The target is a DUF2203 domain-containing protein from Rubrobacteraceae.

Target sequence: MPNVSPSGGRGRRMEPPFEKLFTVEEANALLPKLTELLAEVAVRRDALRQRAPQVEPALRASLFNGGGRPASEYGVEAYRLYLAVDGVRSLGIVLRDLDSGLVDFPHLREGRVVFLCWRPPEERITHWHELDAGYAGRRPL

Starting binder: QETSEEAAQEILRAFLKELEEKGEKELAKEVEKKAKKAKNATELLKFLYEFAQKNPEYEEVFNEYMIKFILKLL

Computed backbone of the complex, before any changes:
């Protein structure tokens, strides 16, 4: 039984979880751009992980002050990763896992908000899941 | 998006705190004014990054917080 009370939740005091709800068609149309953004995320993630052993002692011993080349380079890569992740999030897409590229698109299905679930290299959106179910609970469209 | 906004705000607070401690009251006011004009966390971080590039004594602060937040993502 639906029990929605729209009049009681009006305005900024309401907490809609998502700014945009995607149709399957809209989500599929974004996959080429999303693939490019996720490739950038992967490149920056790998660069940071490769540099992490070189920076760890600097983080413990002292702050980064002009003379710490590995820490400065790590900082630049960190900023680049932030921008790549923000590129995904600014589309209204939830980035779940930096390693696999798993994302969720907010979607309206039969009167409920759910997630369309996708990760590379899947060619199109083929699954959805409830907000609390995650990848393991995803179902075919 | 919480992580992006959190990172931006923590860096801003650190910049303002250090500016005040160094007696750079007018510069702190300018940083605060420009920060208020940012429409989102990314614009704020871009401003703070550019500020650190022009004011090298703040690069360490920017990097410390940026690295701290990125390590939470990895």
């Amino acid at each position: 039984m639906p029990n929605v009370s729209p009049s009681g939740g009006r305005g900024r005091r309401m907490e809609p979880p998502f700014e945009k709800l995607f149709t399957v068609e809209e989500a599929n149309a974004l996959l080429p751009k999303l693939t490019e953004l996720l490739a950038e995320v992967a490149v920056r993630r790998d660069a940071l992980r490769q540099r992490a052993p070189q920076v760890e002692p600097a983080l413990r011993a002292s702050l980064f002050n002009g003379g710490g080349r590995p820490a400065s380079e790590y900082g630049v890569e960190a900023y680049r990763l932030y921008l790549a992740v923000d590129g995904v999030r600014s589309l209204g897409i939830v980035l779940r896992d930096l390693d696999s590229g798993l994302v969720d698109f907010p979607h309206l299905r039969e009167g409920r908000v759910v997630f369309l679930c996708w990760r590379p290299p899947e060619e199109r959106i083929t699954h959805w899941h409830e907000l609390d179910a995650g990848y393991a609970g995803r179902r075919p469209l | 998006q919480e992580t992006s906004e959190e990172a931006a705000q923590e860096i801003l607070r650190a910049f303002l705190k250090e500016l005040e401690e160094k007696g750079e009251k007018e510069l702190a006011k300018e940083v605060e004014k420009k920060a208020k004009k940012a429409k989102n966390a990314t614009e704020l971080l871009k401003f703070l990054y550019e500020f650190a590039q022009k004011n090298p004594e703040y690069e360490e602060v920017f990097n410390e917080y940026m690295i701290k937040f990125i390590l939470k993502l990895l």

All structures and outcomes here are computed predictions, and none has been checked by experiment.

## Step 1: L45F

Problem: L45, in the binder's third helix, rests against target Y82. What does L45F do?

Solution: It is predicted to improve binding. F45 keeps the same partner, and an aromatic ring probably covers the tyrosine better than a branched leucine does. This design becomes the current lead.

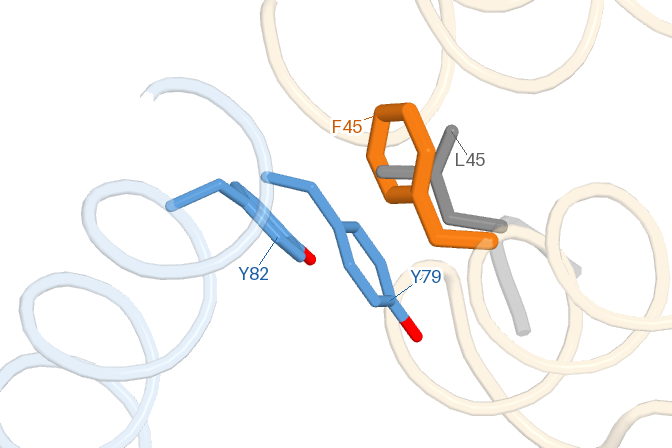
L45F beside target Y79 and Y82, with the old side chain in gray, the new one in orange and target residues in blue. Each close-up shows one of several predicted models, with close polar atoms joined by dashes; some don't hold up in repeat predictions, and the text doesn't count them.

## Step 2: F45Y and L71V

Problem: Binder F45 meets target Y82, while L71, in the fourth helix, grazes target L59 and Y74. How do F45Y and L71V fare together?

Solution: The pair scores far below the current lead and is dropped. No reliable bound arrangement emerges. The added hydroxyl may be hard to bury, or valine may suit the helix poorly, but the two effects cannot be separated.

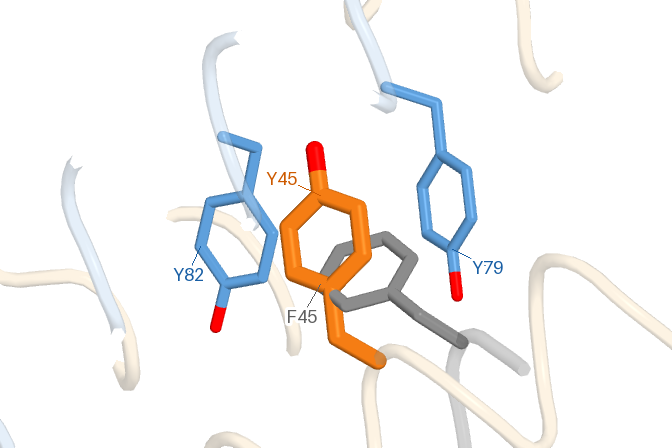
F45Y with target Y79 and Y82.

## Step 3: K34R

Problem: K34, in the binder's second helix, has no lasting contact with the target. Does K34R matter?

Solution: Predicted binding is essentially unchanged, and the lead stays. R34 also makes no lasting contact and preserves the positive charge. Contacts appear elsewhere, including a hydrogen bond from binder E64 to target S62, without a clear benefit.

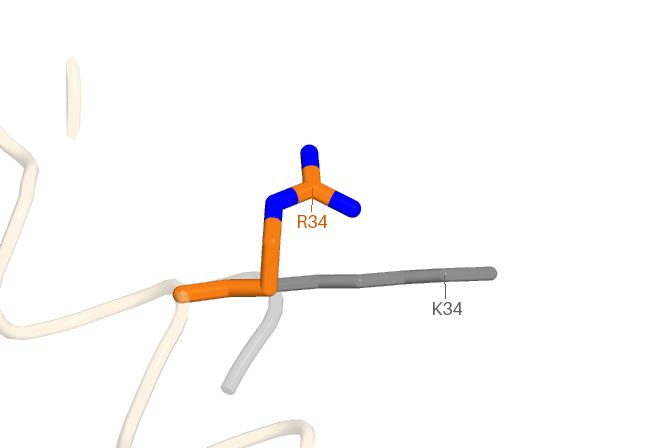
K34R, with no target residue near enough to draw.

## Step 4: E60L and E64W

Problem: In the binder's fourth helix, E60 brushes target loop residues G66 and G67, and E64 lies against target L63. What follows from E60L with E64W?

Solution: The variant scores level with the current lead and is not kept. Binder L60 only skims target S62 and G67, while W64 leans on target L59. Extra hydrophobic bulk brings no net gain here, though opposing effects could cancel.

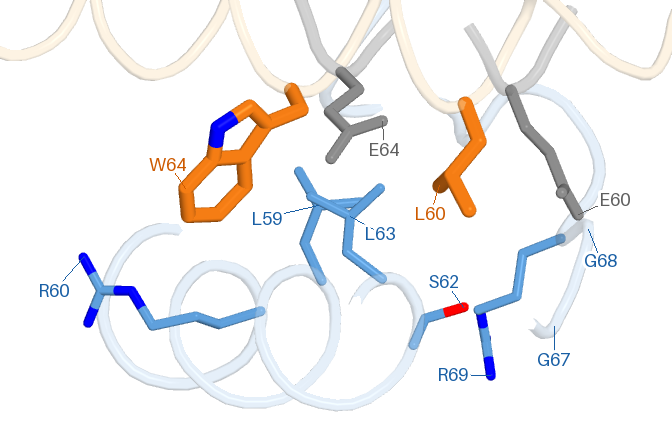
E60L and E64W among target L59, S62, L63, G67 and nearby residues.

## Step 5: E59R

Problem: E59, in the binder's fourth helix, lightly touches target S72. What happens when E59R reverses its charge?

Solution: Little changes in predicted binding, so E59 remains. R59 finds no steady partner, and binder T42 loses a backbone hydrogen bond to target Y82. Position 59 seems too peripheral for its charge to matter much.

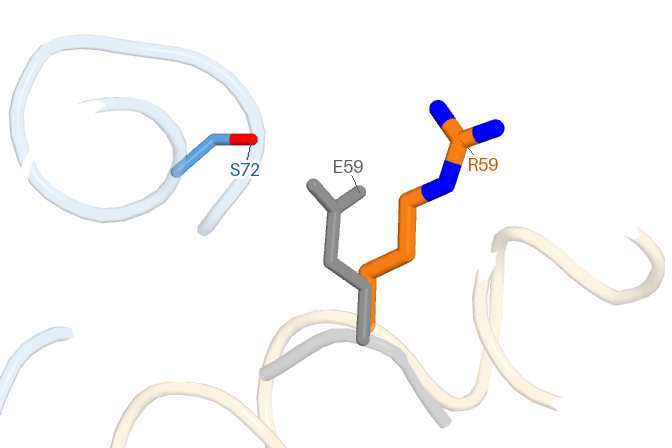
E59R near target S72.

## Step 6: L71I

Problem: Binder L71 makes glancing contact with target L59 and Y74. What is the effect of L71I?

Solution: The two designs are predicted to bind about equally, and the lead stands. I71 just reaches target Y74, so rearranging an equally large hydrophobic side chain appears to add little.

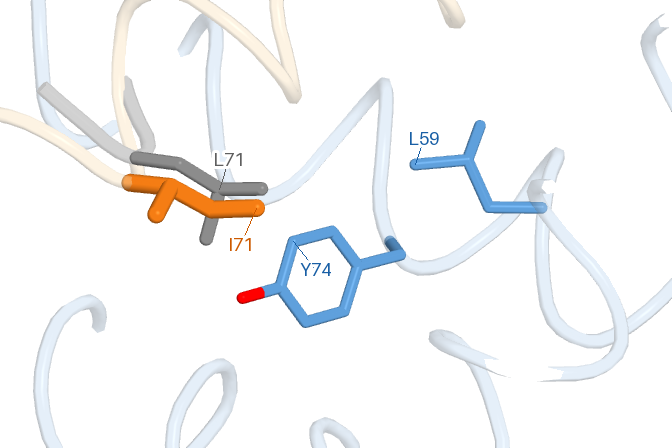
L71I with target L59 and Y74.

## Step 7: T42H and F62M

Problem: T42, in the binder's third helix, hydrogen-bonds to target Y82 and D86. F62, in the fourth, presses against target Y79. How does the design respond to T42H with F62M?

Solution: The pair is predicted to weaken binding sharply and is discarded. The binder cannot be placed on the target with confidence. Histidine may be too bulky for the threonine's site, and methionine lacks a ring to set against the tyrosine; either could be responsible.

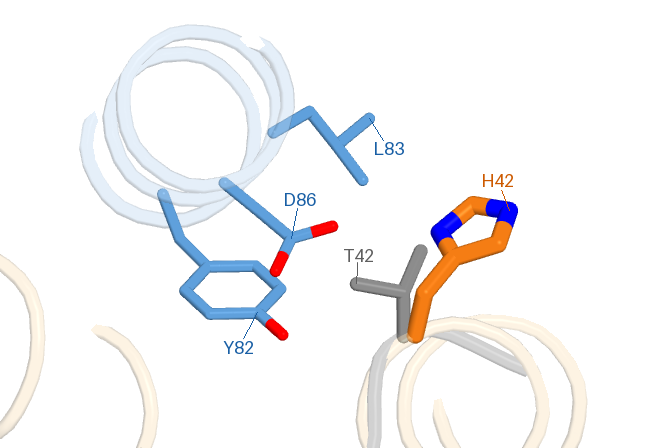
T42H, overlaid on the earlier design's pose, with target Y82, L83 and D86.

## Step 8: F45Y and F62Y

Problem: Binder F45 and F62 contact target Y82 and Y79, respectively. What if F45Y and F62Y add a hydroxyl to each ring?

Solution: The variant is predicted to bind far worse, with no dependable docked structure, and both phenylalanines stay. Burying a hydroxyl without a hydrogen-bond partner is costly, which may apply here. F45Y also featured in step 2, making it a suspect, but it is not isolated in either step.

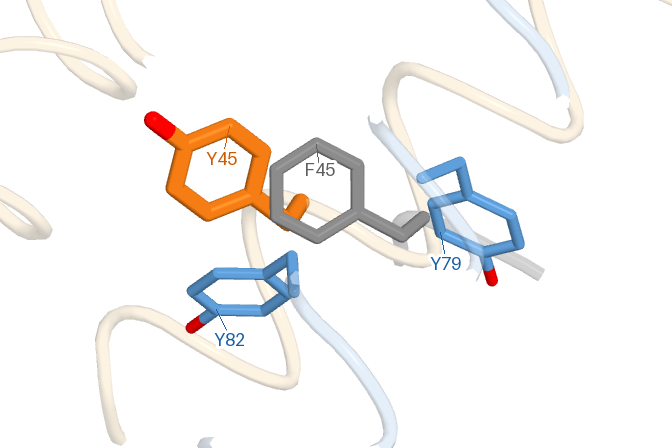
F45Y shown against target Y79 and Y82.

## Step 9: T42S and E64L

Problem: Binder T42 hydrogen-bonds to target Y82 and D86, and binder E64 touches target L63. What comes of T42S with E64L?

Solution: Together they are predicted to strengthen binding, giving a new lead. S42 retains the hydrogen bond to target D86, while L64 spreads across target L59, S62 and L63. The binder's terminal L74 also gains contacts with target R45 and R49. Leucine plausibly suits this largely hydrophobic patch better than glutamate, although the credit belongs to the pair.

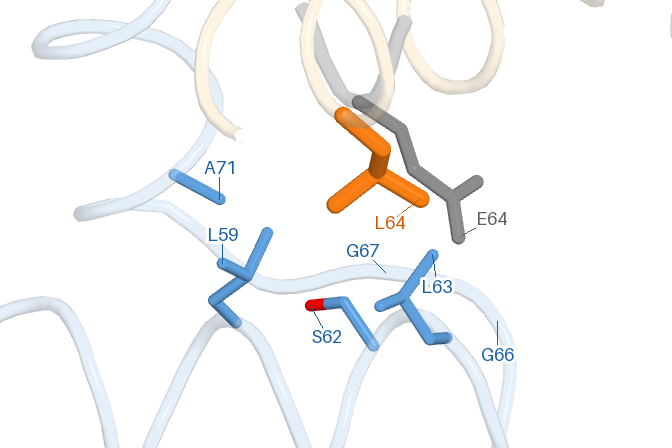
E64L surrounded by target L59, S62, L63, G66, G67 and A71.

## Step 10: S42D and E60Q

Problem: In the current lead, S42 hydrogen-bonds to target D86, and E60 to the backbone of target G67 and G68. How do S42D and E60Q affect the design?

Solution: They are predicted to impair binding severely and are set aside. D42 hydrogen-bonds to target Y82 but brings a negative charge close to target D86. Q60 trades the loop's backbone for target S72, and binder L71 loses target Y74. Charge repulsion and the lost loop bonds are both plausible causes.

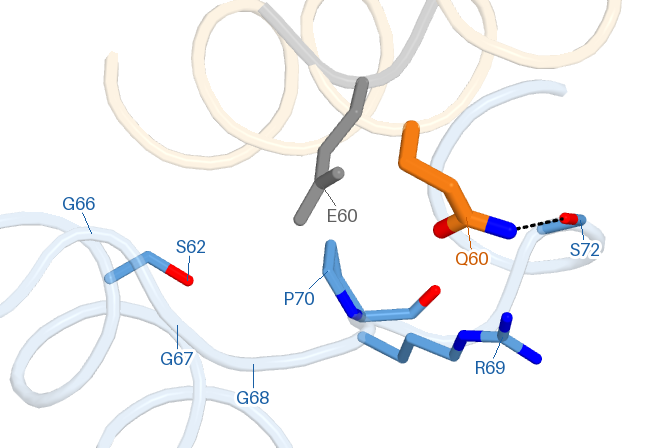
E60Q near target G67, G68, S72 and their neighbors.

## Step 11: F45L and E60D

Problem: Binder F45 lies on target Y82, and binder E60 holds the backbone of target G67 and G68. What results from F45L with E60D?

Solution: This variant scores far below the current lead, which is retained. L45 still touches target Y82, but reverses the gain of step 1. The shorter D60 forms a salt bridge with target R69 in place of the backbone bonds, and binder L71 again loses target Y74. The new charge pair apparently cannot make up for these losses.

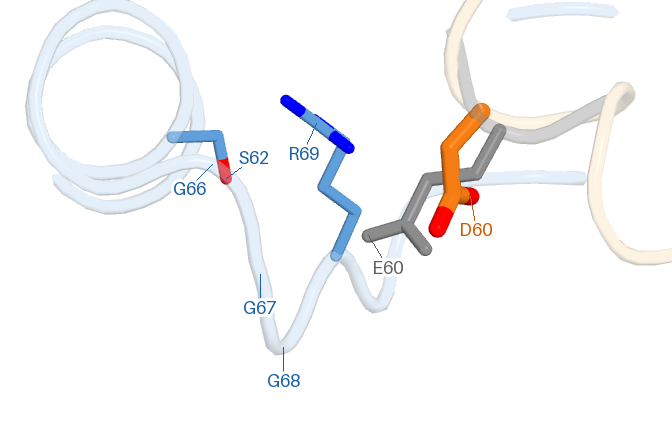
E60D beside target S62 and G66 through R69.

## Step 12: N55H and I67A

Problem: N55, in a binder loop, has no stable target contact. I67, in the fourth helix, contacts target L59, A71, Y74 and G75. What do N55H and I67A do?

Solution: The pair is predicted to boost binding and becomes the current lead. H55 makes no stable contact either, while A67 keeps target L59 and Y74. Binder N63 gains a hydrogen bond to target S72, and binder L64 shifts from target L63 toward A71 and S72, though binder I70 loses target L81 and Y82. Alanine may let the helix settle more comfortably, but a contribution from H55 cannot be excluded.

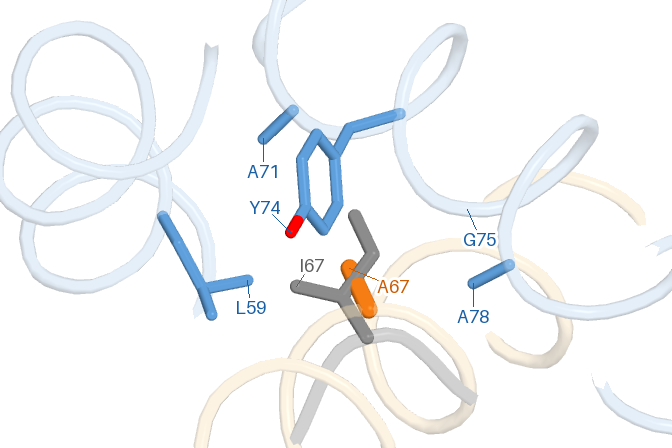
I67A with target L59, A71, Y74, G75 and A78.

## Step 13: A67F

Problem: Binder A67 sits against target L59 and Y74. How does A67F fare?

Solution: It is predicted to diminish binding greatly, so alanine stays. F67 additionally reaches target L48 and V55, yet binder L64, L71 and L74 lose target S72, Y74 and L81, respectively. The ring probably wedges the helix out of its preferred seat. A residue can gain contacts at its neighbors' expense.

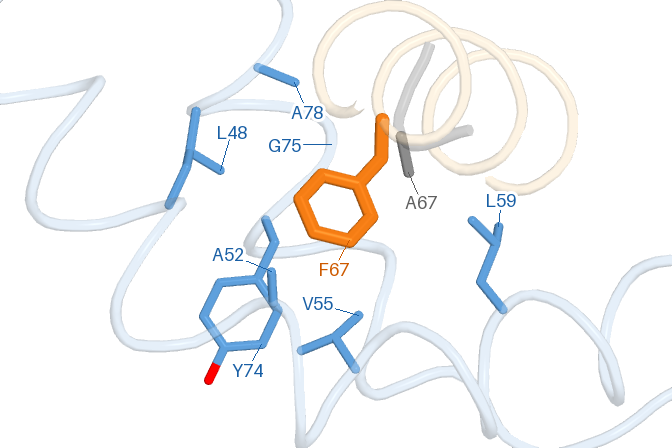
A67F amid target L48, V55, L59, Y74 and nearby residues.

## Step 14: Y65R and L71I

Problem: In the binder's fourth helix, Y65 contacts target L63, and L71 now contacts target A52 and Y74. What happens with Y65R and L71I?

Solution: Predicted binding holds roughly steady, and neither substitution is adopted. R65 only grazes target L63, while I71 meets target E56 and Y74. The tyrosine's contact seems dispensable, and isoleucine again appears tolerated.

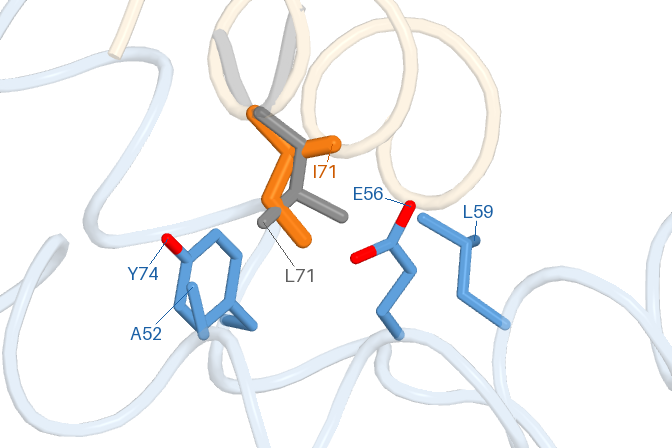
L71I with target A52, E56, L59 and Y74.

## Step 15: F62H

Problem: Binder F62 rests on target Y79. What is the effect of F62H?

Solution: The variant is predicted to bind much worse and is rejected. H62 makes no lasting target contact and the binder shifts, breaking the hydrogen bonds from its S42 to target D86 and from its E60 to target G67. With only one residue changed, this suggests that phenylalanine's nonpolar ring helps position the whole interface, consistent with steps 7 and 8.

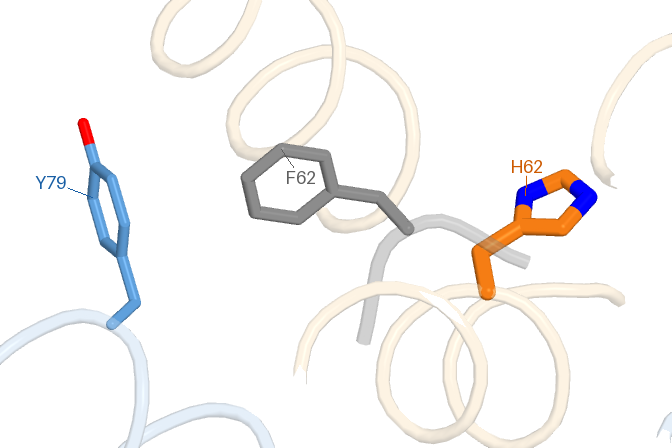
F62H next to target Y79.

## Step 16: L71M and L73K

Problem: Binder L71 touches target A52 and Y74, and L73, near the end of the same helix, touches target loop residue L98. What do L71M and L73K bring?

Solution: The pair scores about the same as the current lead and is not carried forward. Flexible M71 adds target V55, E56 and L59, while K73 lets go of target L98. A gain may offset a loss, or both may be minor.

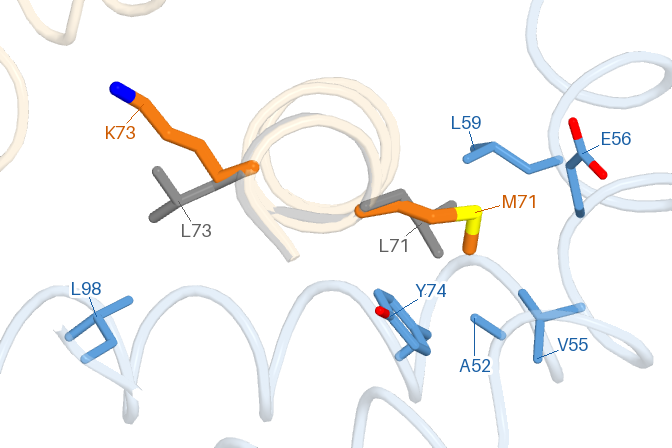
L71M and L73K with target A52, V55, E56, L59, Y74 and L98.

## What this target wants from a binder

The best design is the lead from step 12. It carries T42S, L45F, N55H, E64L and I67A, has a confidently modelled interface, and is predicted to bind far better than the starting binder.

Final binder: QETSEEAAQEILRAFLKELEEKGEKELAKEVEKKAKKAKNASELFKFLYEFAQKHPEYEEVFNLYMAKFILKLL

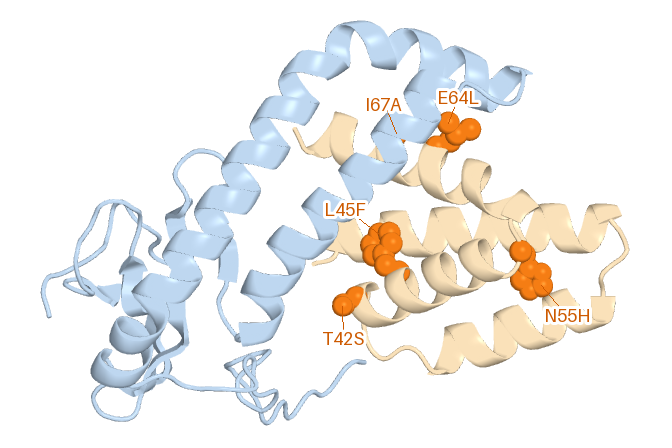
The whole final complex, with the target in pale blue, the binder in pale orange and side chains that differ from the start as orange spheres.

The predictions favor phenylalanine at binder positions 45 and 62, against target Y82 and Y79, and both preferences are supported by single substitutions. Binder Y49 and M66, never varied, share this tyrosine surface.

Along the binder's fourth helix, they favor hydrophobic side chains of suitable size: leucine at 64 and alanine at 67, both near target L59 and each introduced as part of a pair. Leucine, isoleucine and methionine all appear acceptable at 71, by target Y74, and the unvaried I70 and L74 extend the contact to target A78, L48 and L81.

For polar contacts, the predictions favor a small hydroxyl-bearing residue at binder position 42, facing target D86. They also support keeping binder N63 by target S72 and binder E60 by the target's glycine loop, although replacing E60 was neutral in a pair before its loop bonds formed. Binder positions 34, 59, 65 and 73 look more permissive.

The clearest things to avoid are a bulky ring at binder position 67 and histidine at 62. On evidence from paired substitutions only, the predictions also disfavor tyrosine at 45 or 62 and histidine or a negative charge at 42.